# Substitutions in a nanobody against SarZ

The surface this nanobody covers on SarZ, a transcriptional regulator from *Staphylococcus epidermidis*, is mostly helical. It is rich in amide, hydroxyl and acidic side chains, with hydrophobic patches between them.

Target sequence: MYVENSYLSKQLCFLFYVSSKEIIKKYTDYLKEYGLTYTGYIVLMAIEDDEKLNIKKLGERVFLDSGTLTPLLKKLEKKNYVIRTREEQDERNLQISLTERGKDIQNVLSDISQSVFNEFNITQEETQNLVEDLQNFVTKNFDKTVEK

Starting nanobody: QVQLQESGGGLVQPGGSLRLSCAASGFTGRKYVMSWVRQAPGEGREWVSSINGGTGNTYYADSVKGRFTIARDNVKNTLYLLMDSLKSDDTAVYYCARADPFGFGGAFDYWGQGTQVTVSS

In silico complex, binder last:
Amino acid sequence: MYVENSYLSKQLCFLFYVSSKEIIKKYTDYLKEYGLTYTGYIVLMAIEDDEKLNIKKLGERVFLDSGTLTPLLKKLEKKNYVIRTREEQDERNLQISLTERGKDIQNVLSDISQSVFNEFNITQEETQNLVEDLQNFVTKNFDKTVEK
Amino acid sequence: QVQLQESGGGLVQPGGSLRLSCAASGFTGRKYVMSWVRQAPGEGREWVSSINGGTGNTYYADSVKGRFTIARDNVKNTLYLLMDSLKSDDTAVYYCARADPFGFGGAFDYWGQGTQVTVSS
């Protein structure tokens, strides 16, 4: 409890920084038990049941480049959470999908989301409003699939 | 297409009980977190209870713990809320909702139309 009404406390970019850092820290504490990073959690949760998608599409969905995704997917494959399958004749056409173990861990990871959100002092209505505002901000400014 | 349809609301006296139902279609409820959310007149929406279809874990708001029970019938793809020991401040429209892909999150991507519960002496 050190700073009240500081210059930084009203800066949008700083508020994003603090929120992101502190939320990831909370997730990291819960995810240790499963040997997962926050980014690993995000990637696992972003793949739908029975979906196959290439690394480019996955990266667009989770806002990560292939340089970050490739080593992460190898780690998840070693843990038997995902499968990388070659789709005919081109290694750039590797398809990513969940294993049954990956689908099972997704359910456990949803419980972790509940645990993290239970630590926040926020109502459902406040959460919904914030999500709508942040979705709009992210889509307008960072989502490269929403052009033209 | 995802659809959620609530039923079972009504008028009840304090101390009474009701069972709400939510018929779900267009997805398998086993893979998603399903929730009950309520809204009293002139107030914001209040999360009531959630159930994780994969793990079976249940969660309750402090205001309803020990009085409400959430359950899911995976065969019928139907979500239930058994409400016991009802109080006047439980009066609200009760919504069935499905959590977004990141779990409970507090944000919901699909909502039912709601069912009215009125607790009045």

All structures and outcomes here come from computational prediction and assessment of the interface, not from measurement. Residues are numbered sequentially along each chain, without an antibody numbering scheme.

Initially, the binder's CDR1 loop touches target Asp49, CDR2 surrounds target Asp111, and CDR3 reaches from target Met45 to Val131. Each variant is made from, and compared with, the best design so far, called the incumbent.

## Lys31Gln

Lys31Gln in CDR1 is predicted to be neutral. Lysine rests against target Asp49, and glutamine keeps that contact while adding a hydrogen bond. CDR3 loses contacts with target Ile42 and Val131, which may offset the gain. The starting design remains the incumbent.

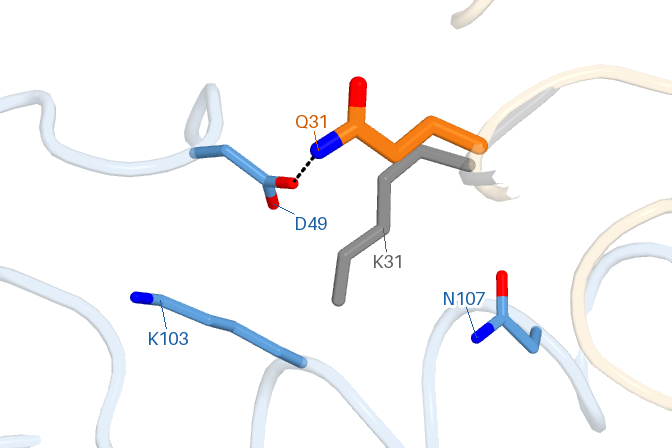
Lys31Gln, with the old side chain gray, the new one orange, and target Asp49, Lys103 and Asn107 blue. These views use one predicted model apiece and draw its polar contacts as dashes; a bond that most other predictions lack is treated as absent in the text.

## Asn57Lys + Phe108Thr

This pair is predicted to weaken binding greatly and is dropped. Binder Asn57 normally hydrogen-bonds to target Asp111, while binder Phe108 lies against target Gln124. The variant cannot be placed reliably on SarZ, so its contacts are unknown, and neither substitution can be blamed alone.

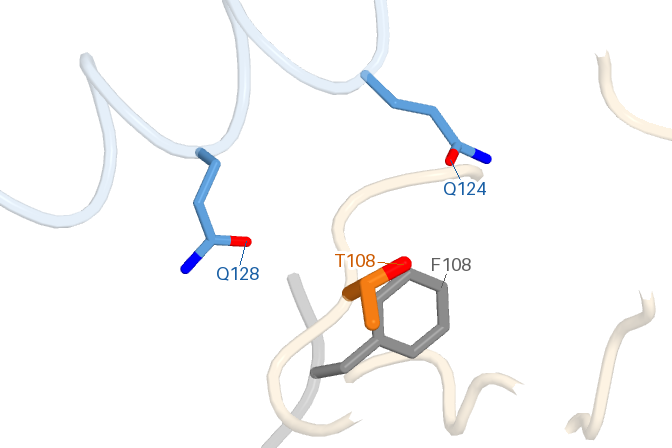
Phe108Thr beside target Gln124 and Gln128.

## Tyr59Glu + Gly105Trp

Predicted affinity decreases with Tyr59Glu + Gly105Trp, so the incumbent stays. Tryptophan meets target Gln114 and Phe117, where glycine offers little contact. Glutamate hydrogen-bonds to target Gln114 but lacks tyrosine's bond to target Asp111. Placing an acid near that aspartate may be unfavorable, though the pair does not isolate this effect.

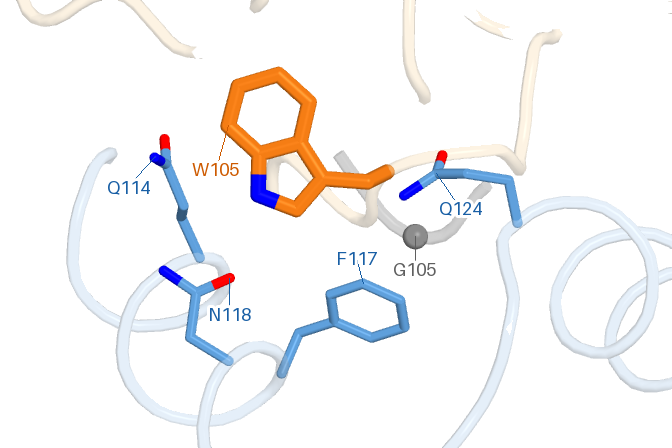
Gly105Trp near target Gln114 and Phe117, with the old binder overlaid on the new pose.

## Gly105Trp + Ala107Thr

Together, these substitutions leave predicted affinity about the same, and neither is kept. Tryptophan spreads across target Gln114, Phe117, Asn118 and Gln124, while threonine preserves alanine's contact with target Val131. Touching more of the target does not necessarily improve a design.

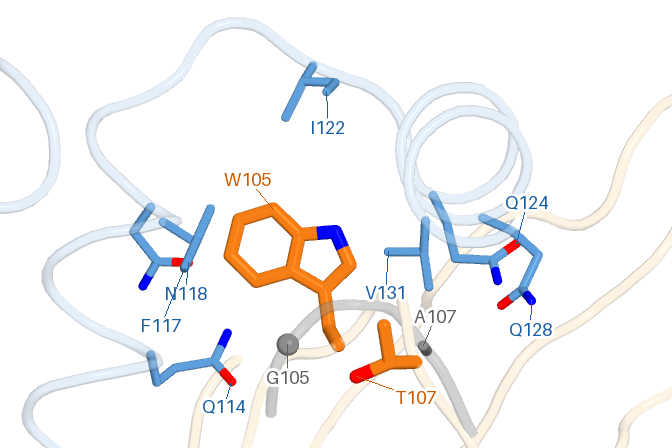
Gly105Trp + Ala107Thr near target Phe117, Gln124 and Val131, with the old binder overlaid on the new pose.

## Thr55Ser

The Thr55Ser variant is predicted to bind more weakly and is set aside. Serine retains the hydrogen bond to target Asp111 but loses threonine's packing against target Asn107 and Val108. This suggests that threonine's methyl group matters to the fit of CDR2.

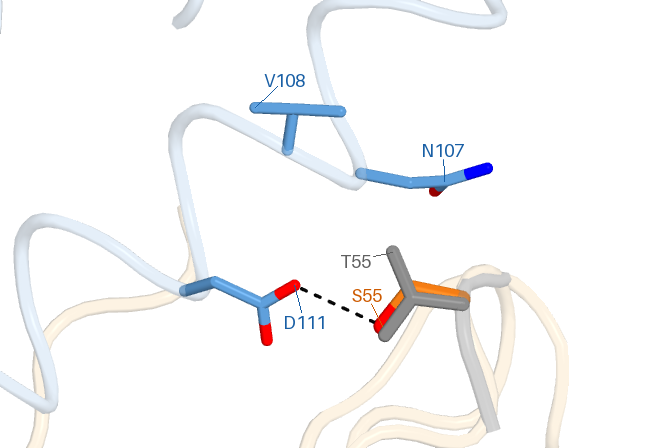
Thr55Ser beside target Asn107, Val108 and Asp111.

## Asn57Met + Tyr59Lys

This combination is predicted to be strongly deleterious and is discarded. Both original side chains hydrogen-bond to target Asp111, and the tyrosine also leans on target Gln114. Disrupting this polar network is a plausible cause, but the variant has no dependable pose to confirm it.

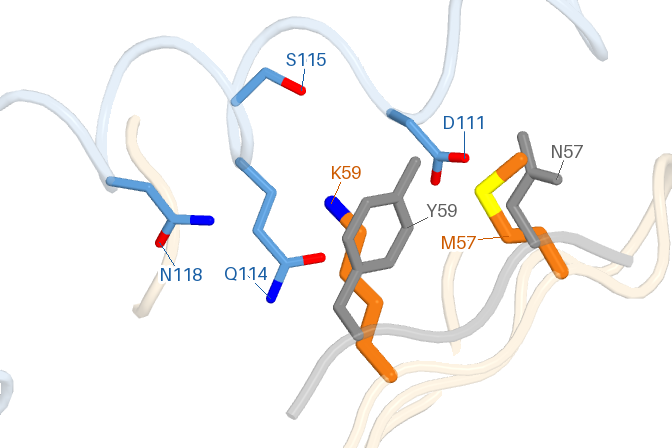
Asn57Met + Tyr59Lys near target Asp111, Gln114, Ser115 and Asn118.

## Phe102Pro

With Phe102Pro in CDR3, the nanobody is predicted to bind much more tightly, and it becomes the incumbent. Phenylalanine touches target Ile42 and Met45, and its backbone hydrogen-bonds to target Ser113. Proline makes no persistent contact, but binder Val37 now meets target Gln124, and binder Ala107 meets target Gln128. Because proline is smaller and restricts the backbone, it may help the loop adopt a shape that seats the rest of the interface better.

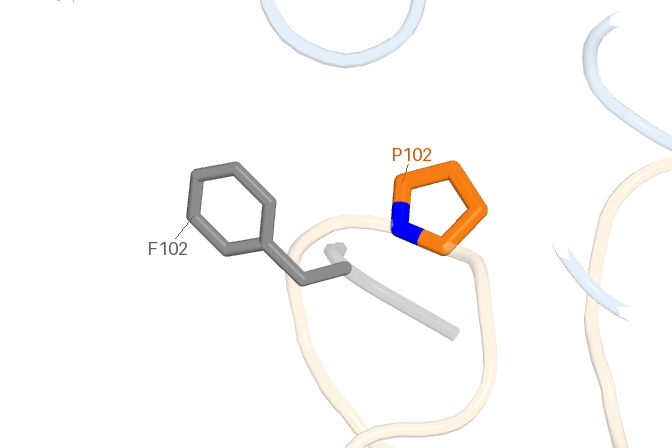
Phe102Pro, with the old binder overlaid on the new pose and no target residue close enough to draw.

## Gly53Ala + Pro101Gly

Predicted affinity increases slightly with this pair, and both substitutions are carried forward. Neither position touches SarZ consistently, before or after. Nearby, binder Pro102 reaches target Met45 and the backbone of binder Gly103 bonds to target Ser110, although binder Thr55 leaves target Val108. The benefit probably reflects loop geometry and cannot be assigned to either substitution.

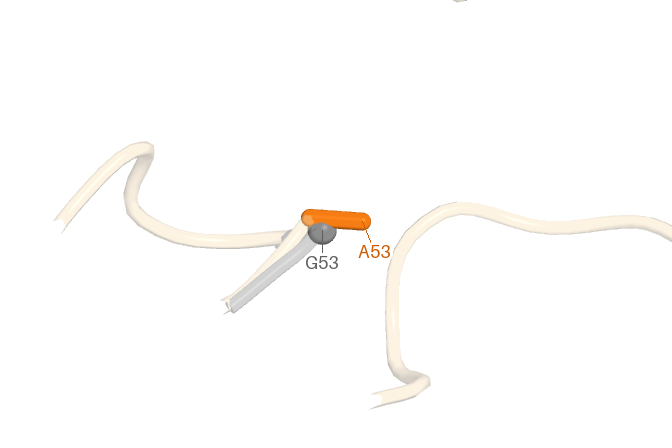
Gly53Ala, with no target residue near enough to show.

## Gly103Phe

Gly103Phe makes little difference to predicted binding and is not retained. Glycine's backbone hydrogen bond to target Ser110 gives way to packing against target Met45, Gln106 and Ser110. Meanwhile, binder Pro102 trades its Met45 contact for a backbone bond to that serine, so the neighbors appear to swap roles.

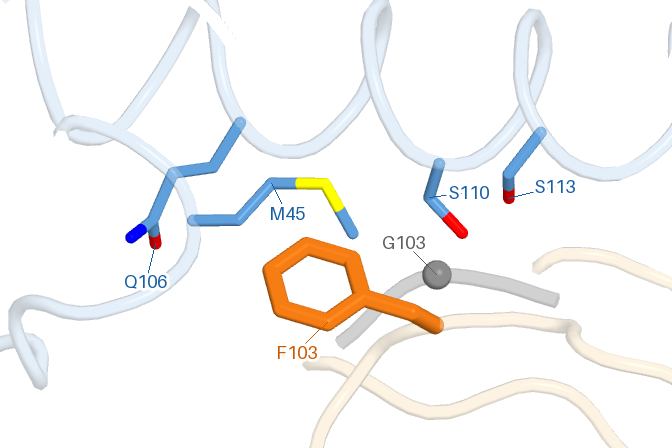
Gly103Phe among target Met45, Gln106, Ser110 and Ser113.

## Thr55Arg

Thr55Arg is predicted to weaken binding sharply, leaving the incumbent in place. Threonine fits against target Asn107 and hydrogen-bonds to target Asp111, whereas the arginine variant yields no reliable pose. A positive charge might seem suited to aspartate, but arginine may be too long for this site.

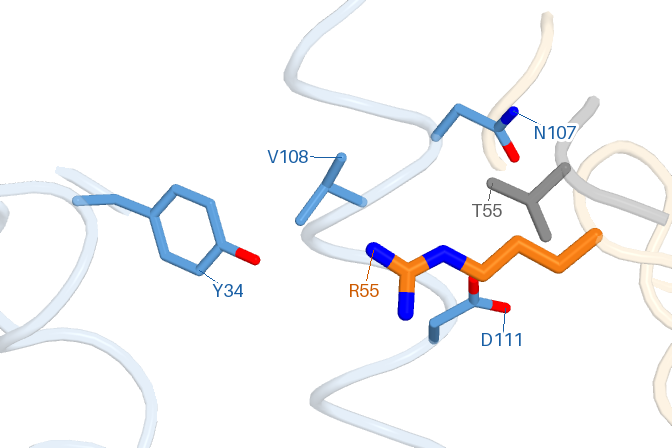
Thr55Arg near target Tyr34, Asn107, Val108 and Asp111.

## Ala53Gly + Pro102Phe

These reversions cause a large decrease in predicted affinity and are rejected. Binder position 53 still has no lasting contact, while phenylalanine engages target Ser113 in place of proline's contact with target Met45. The pose shifts, and binder Val37 separates from target Gln124. The result fits the earlier preference for proline, though both reversions may contribute.

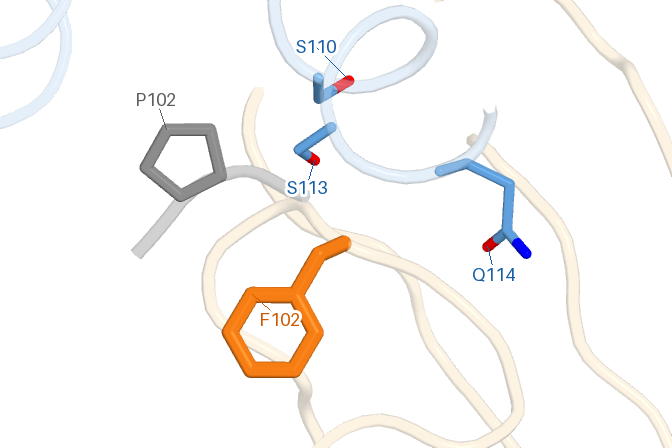
Pro102Phe near target Ser110, Ser113 and Gln114, with the old binder overlaid on the new pose.

## Asn57Ser + Pro102Phe

This variant is predicted to bind far more weakly and is dropped. Serine keeps asparagine's hydrogen bond to target Asp111 without its packing, and phenylalanine extends beyond target Met45 to Gln106 and Ser110. Elsewhere, binder Arg45 and Asn52 lose bonds to the backbone of target Glu125 and Asn107, respectively. Local gains may come at the expense of the wider fit.

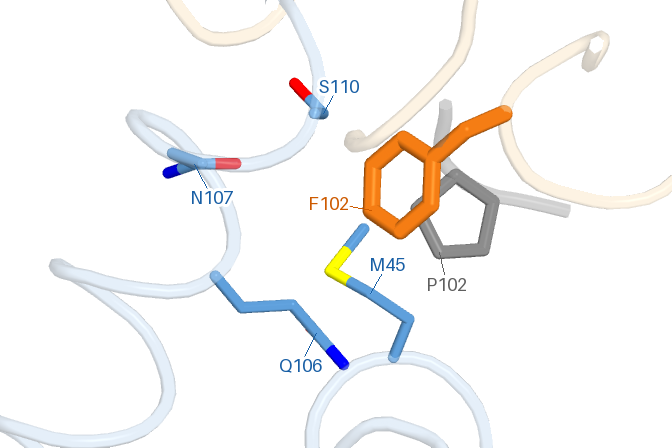
Pro102Phe beside target Met45, Gln106, Asn107 and Ser110.

## Lys31Ile

Lys31Ile is predicted to strengthen binding and joins the incumbent. By this stage, lysine forms a salt bridge with target Asp49 and a hydrogen bond with target Gln106. Isoleucine has no stable contact, but neighboring binder Arg30 gains hydrogen bonds to target Gln106 and the backbone of Lys103. A nonpolar residue may leave this polar patch free for arginine, whereas lysine and the earlier glutamine occupy part of it themselves.

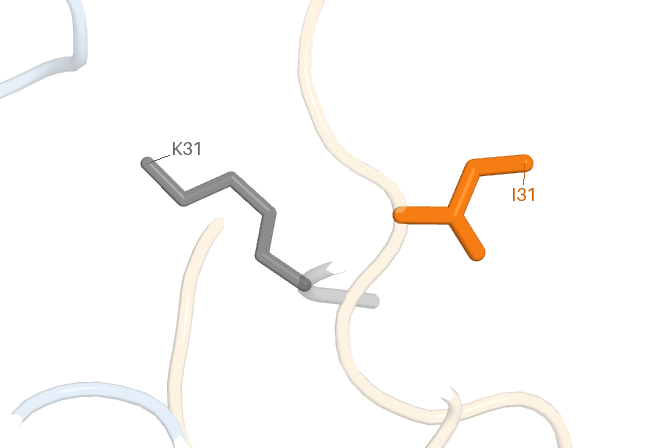
Lys31Ile, with the old binder overlaid on the new pose and no target residue within drawing range.

## Arg30Lys + Phe104Glu

The pair is predicted to be deleterious and is not adopted. Lysine preserves arginine's charge but loses its salt bridge to target Asp49 and its bond to target Gln106. Glutamate still touches target Phe117 but lacks phenylalanine's contact with target Gln114 and backbone bond to target Ser113. Either set of losses could account for the decline.

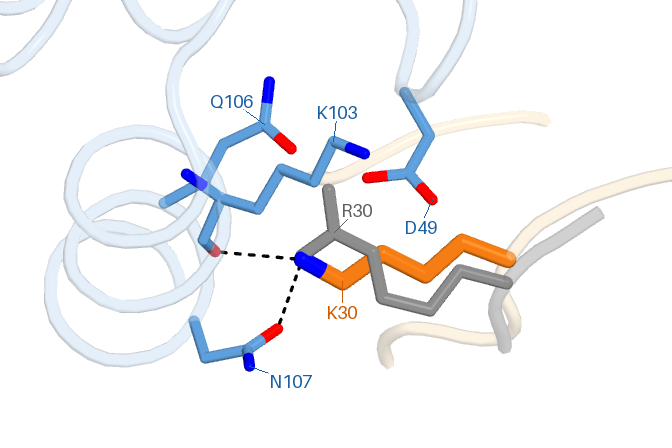
Arg30Lys among target Asp49, Lys103, Gln106 and Asn107.

## Tyr32His

Predicted affinity is essentially unchanged by Tyr32His, and the incumbent stands. Tyrosine only grazes target Asp49, Gln106, Asn107 and Ser110, and histidine likewise brushes Gln106 and Asn107. Neither ring appears to contribute much directly.

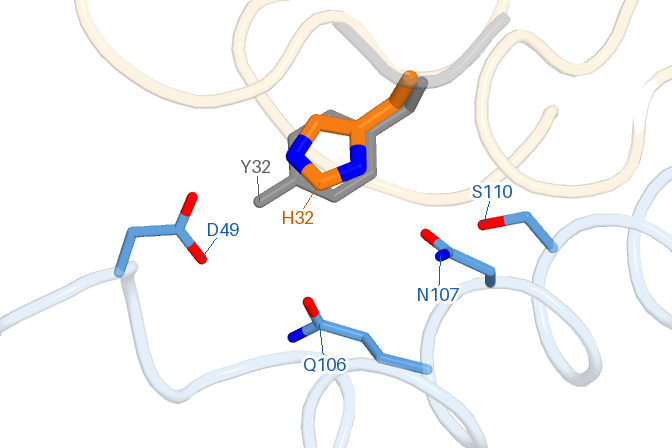
Tyr32His near target Asp49, Gln106, Asn107 and Ser110.

## Pro102Phe + Gly103Phe

These substitutions are predicted to weaken binding severely and are discarded. The new rings cover more than proline and glycine do, with binder Phe102 on target Met45, Gln106 and Ser110, and binder Phe103 on target Gln114 and Phe117. However, binder Arg30 loses its bonds to target Lys103 and Gln106. Since Gly103Phe alone is neutral in an earlier incumbent, replacing proline is the likelier cause.

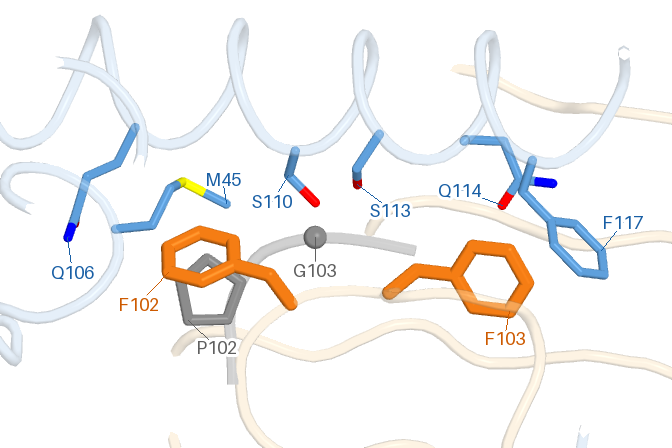
Pro102Phe + Gly103Phe near target Met45, Gln106, Ser110, Gln114 and Phe117.

## Phe108Tyr

Phe108Tyr is predicted to be neutral, so phenylalanine stays. Both rings rest on target Gln124, and both backbones hydrogen-bond to target Gln128. The added hydroxyl finds no evident partner on SarZ.

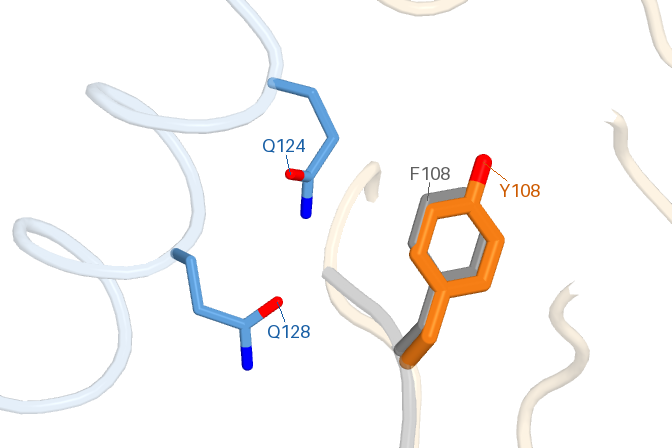
Phe108Tyr beside target Gln124 and Gln128.

## Tyr59Asn

The Tyr59Asn variant is predicted to bind about as tightly as the incumbent and does not replace it. Asparagine maintains contact with target Gln114 and hydrogen-bonds to target Asn118 instead of Asp111. The new bond may compensate for the old.

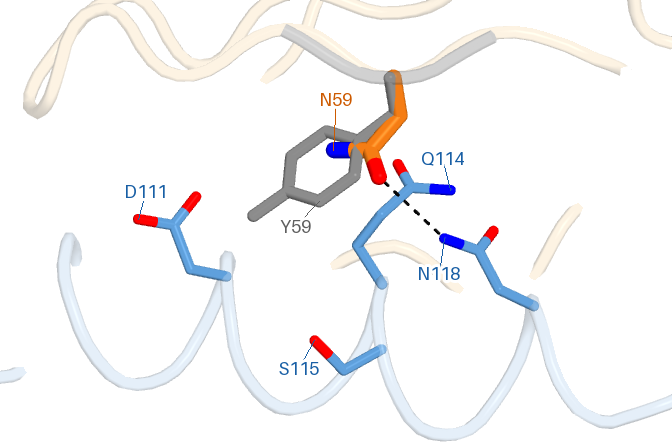
Tyr59Asn near target Asp111, Gln114, Ser115 and Asn118.

## Lys31Ile + Gly53Ala + Pro101Gly + Phe102Pro

The best design carries these four substitutions. Its interface is modelled with confidence, and it is predicted to bind much more tightly than the starting nanobody.

Final sequence: QVQLQESGGGLVQPGGSLRLSCAASGFTGRIYVMSWVRQAPGEGREWVSSINAGTGNTYYADSVKGRFTIARDNVKNTLYLLMDSLKSDDTAVYYCARADGPGFGGAFDYWGQGTQVTVSS

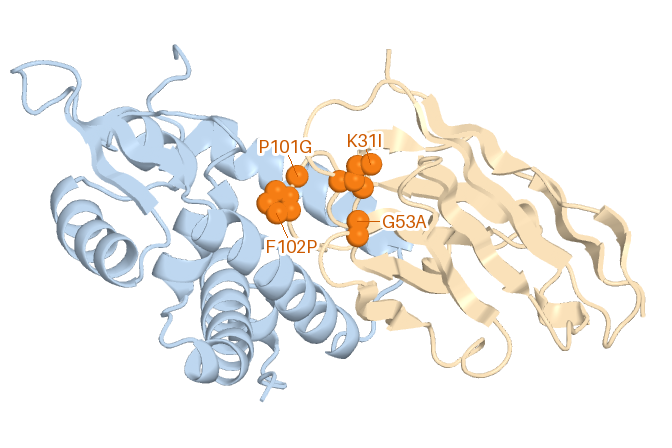
The final complex, with SarZ pale blue, the nanobody pale orange and the substituted side chains as orange spheres.

## What SarZ wants from a binder

The predictions favor compact polar side chains around target Asp111, supplied by binder Asn52, Thr55 and Asn57. Threonine is preferred to both serine and arginine at binder position 55, while position 59 accepts tyrosine or asparagine. In CDR1, they favor Arg30 reaching target Asp49, Lys103, Gln106 and Asn107, with nonpolar Ile31 beside it.

In CDR3, the favored arrangement places Pro102 against target Met45, aromatic Phe104 against target Gln114 and Phe117, and small Ala107 against target Gln128 and Val131. Phenylalanine or tyrosine at binder position 108 joins framework Val37, Arg45 and Trp111 around target Gln124.

The predictions argue against restoring phenylalanine at binder position 102, and show no clear benefit from extra bulk at 103 or 105. Every variant that adds a charge at binder position 55, 57 or 59 also fares worse, though only Thr55Arg is tested alone. The favored substitutions make little direct contact and appear to work by letting other residues fit SarZ better.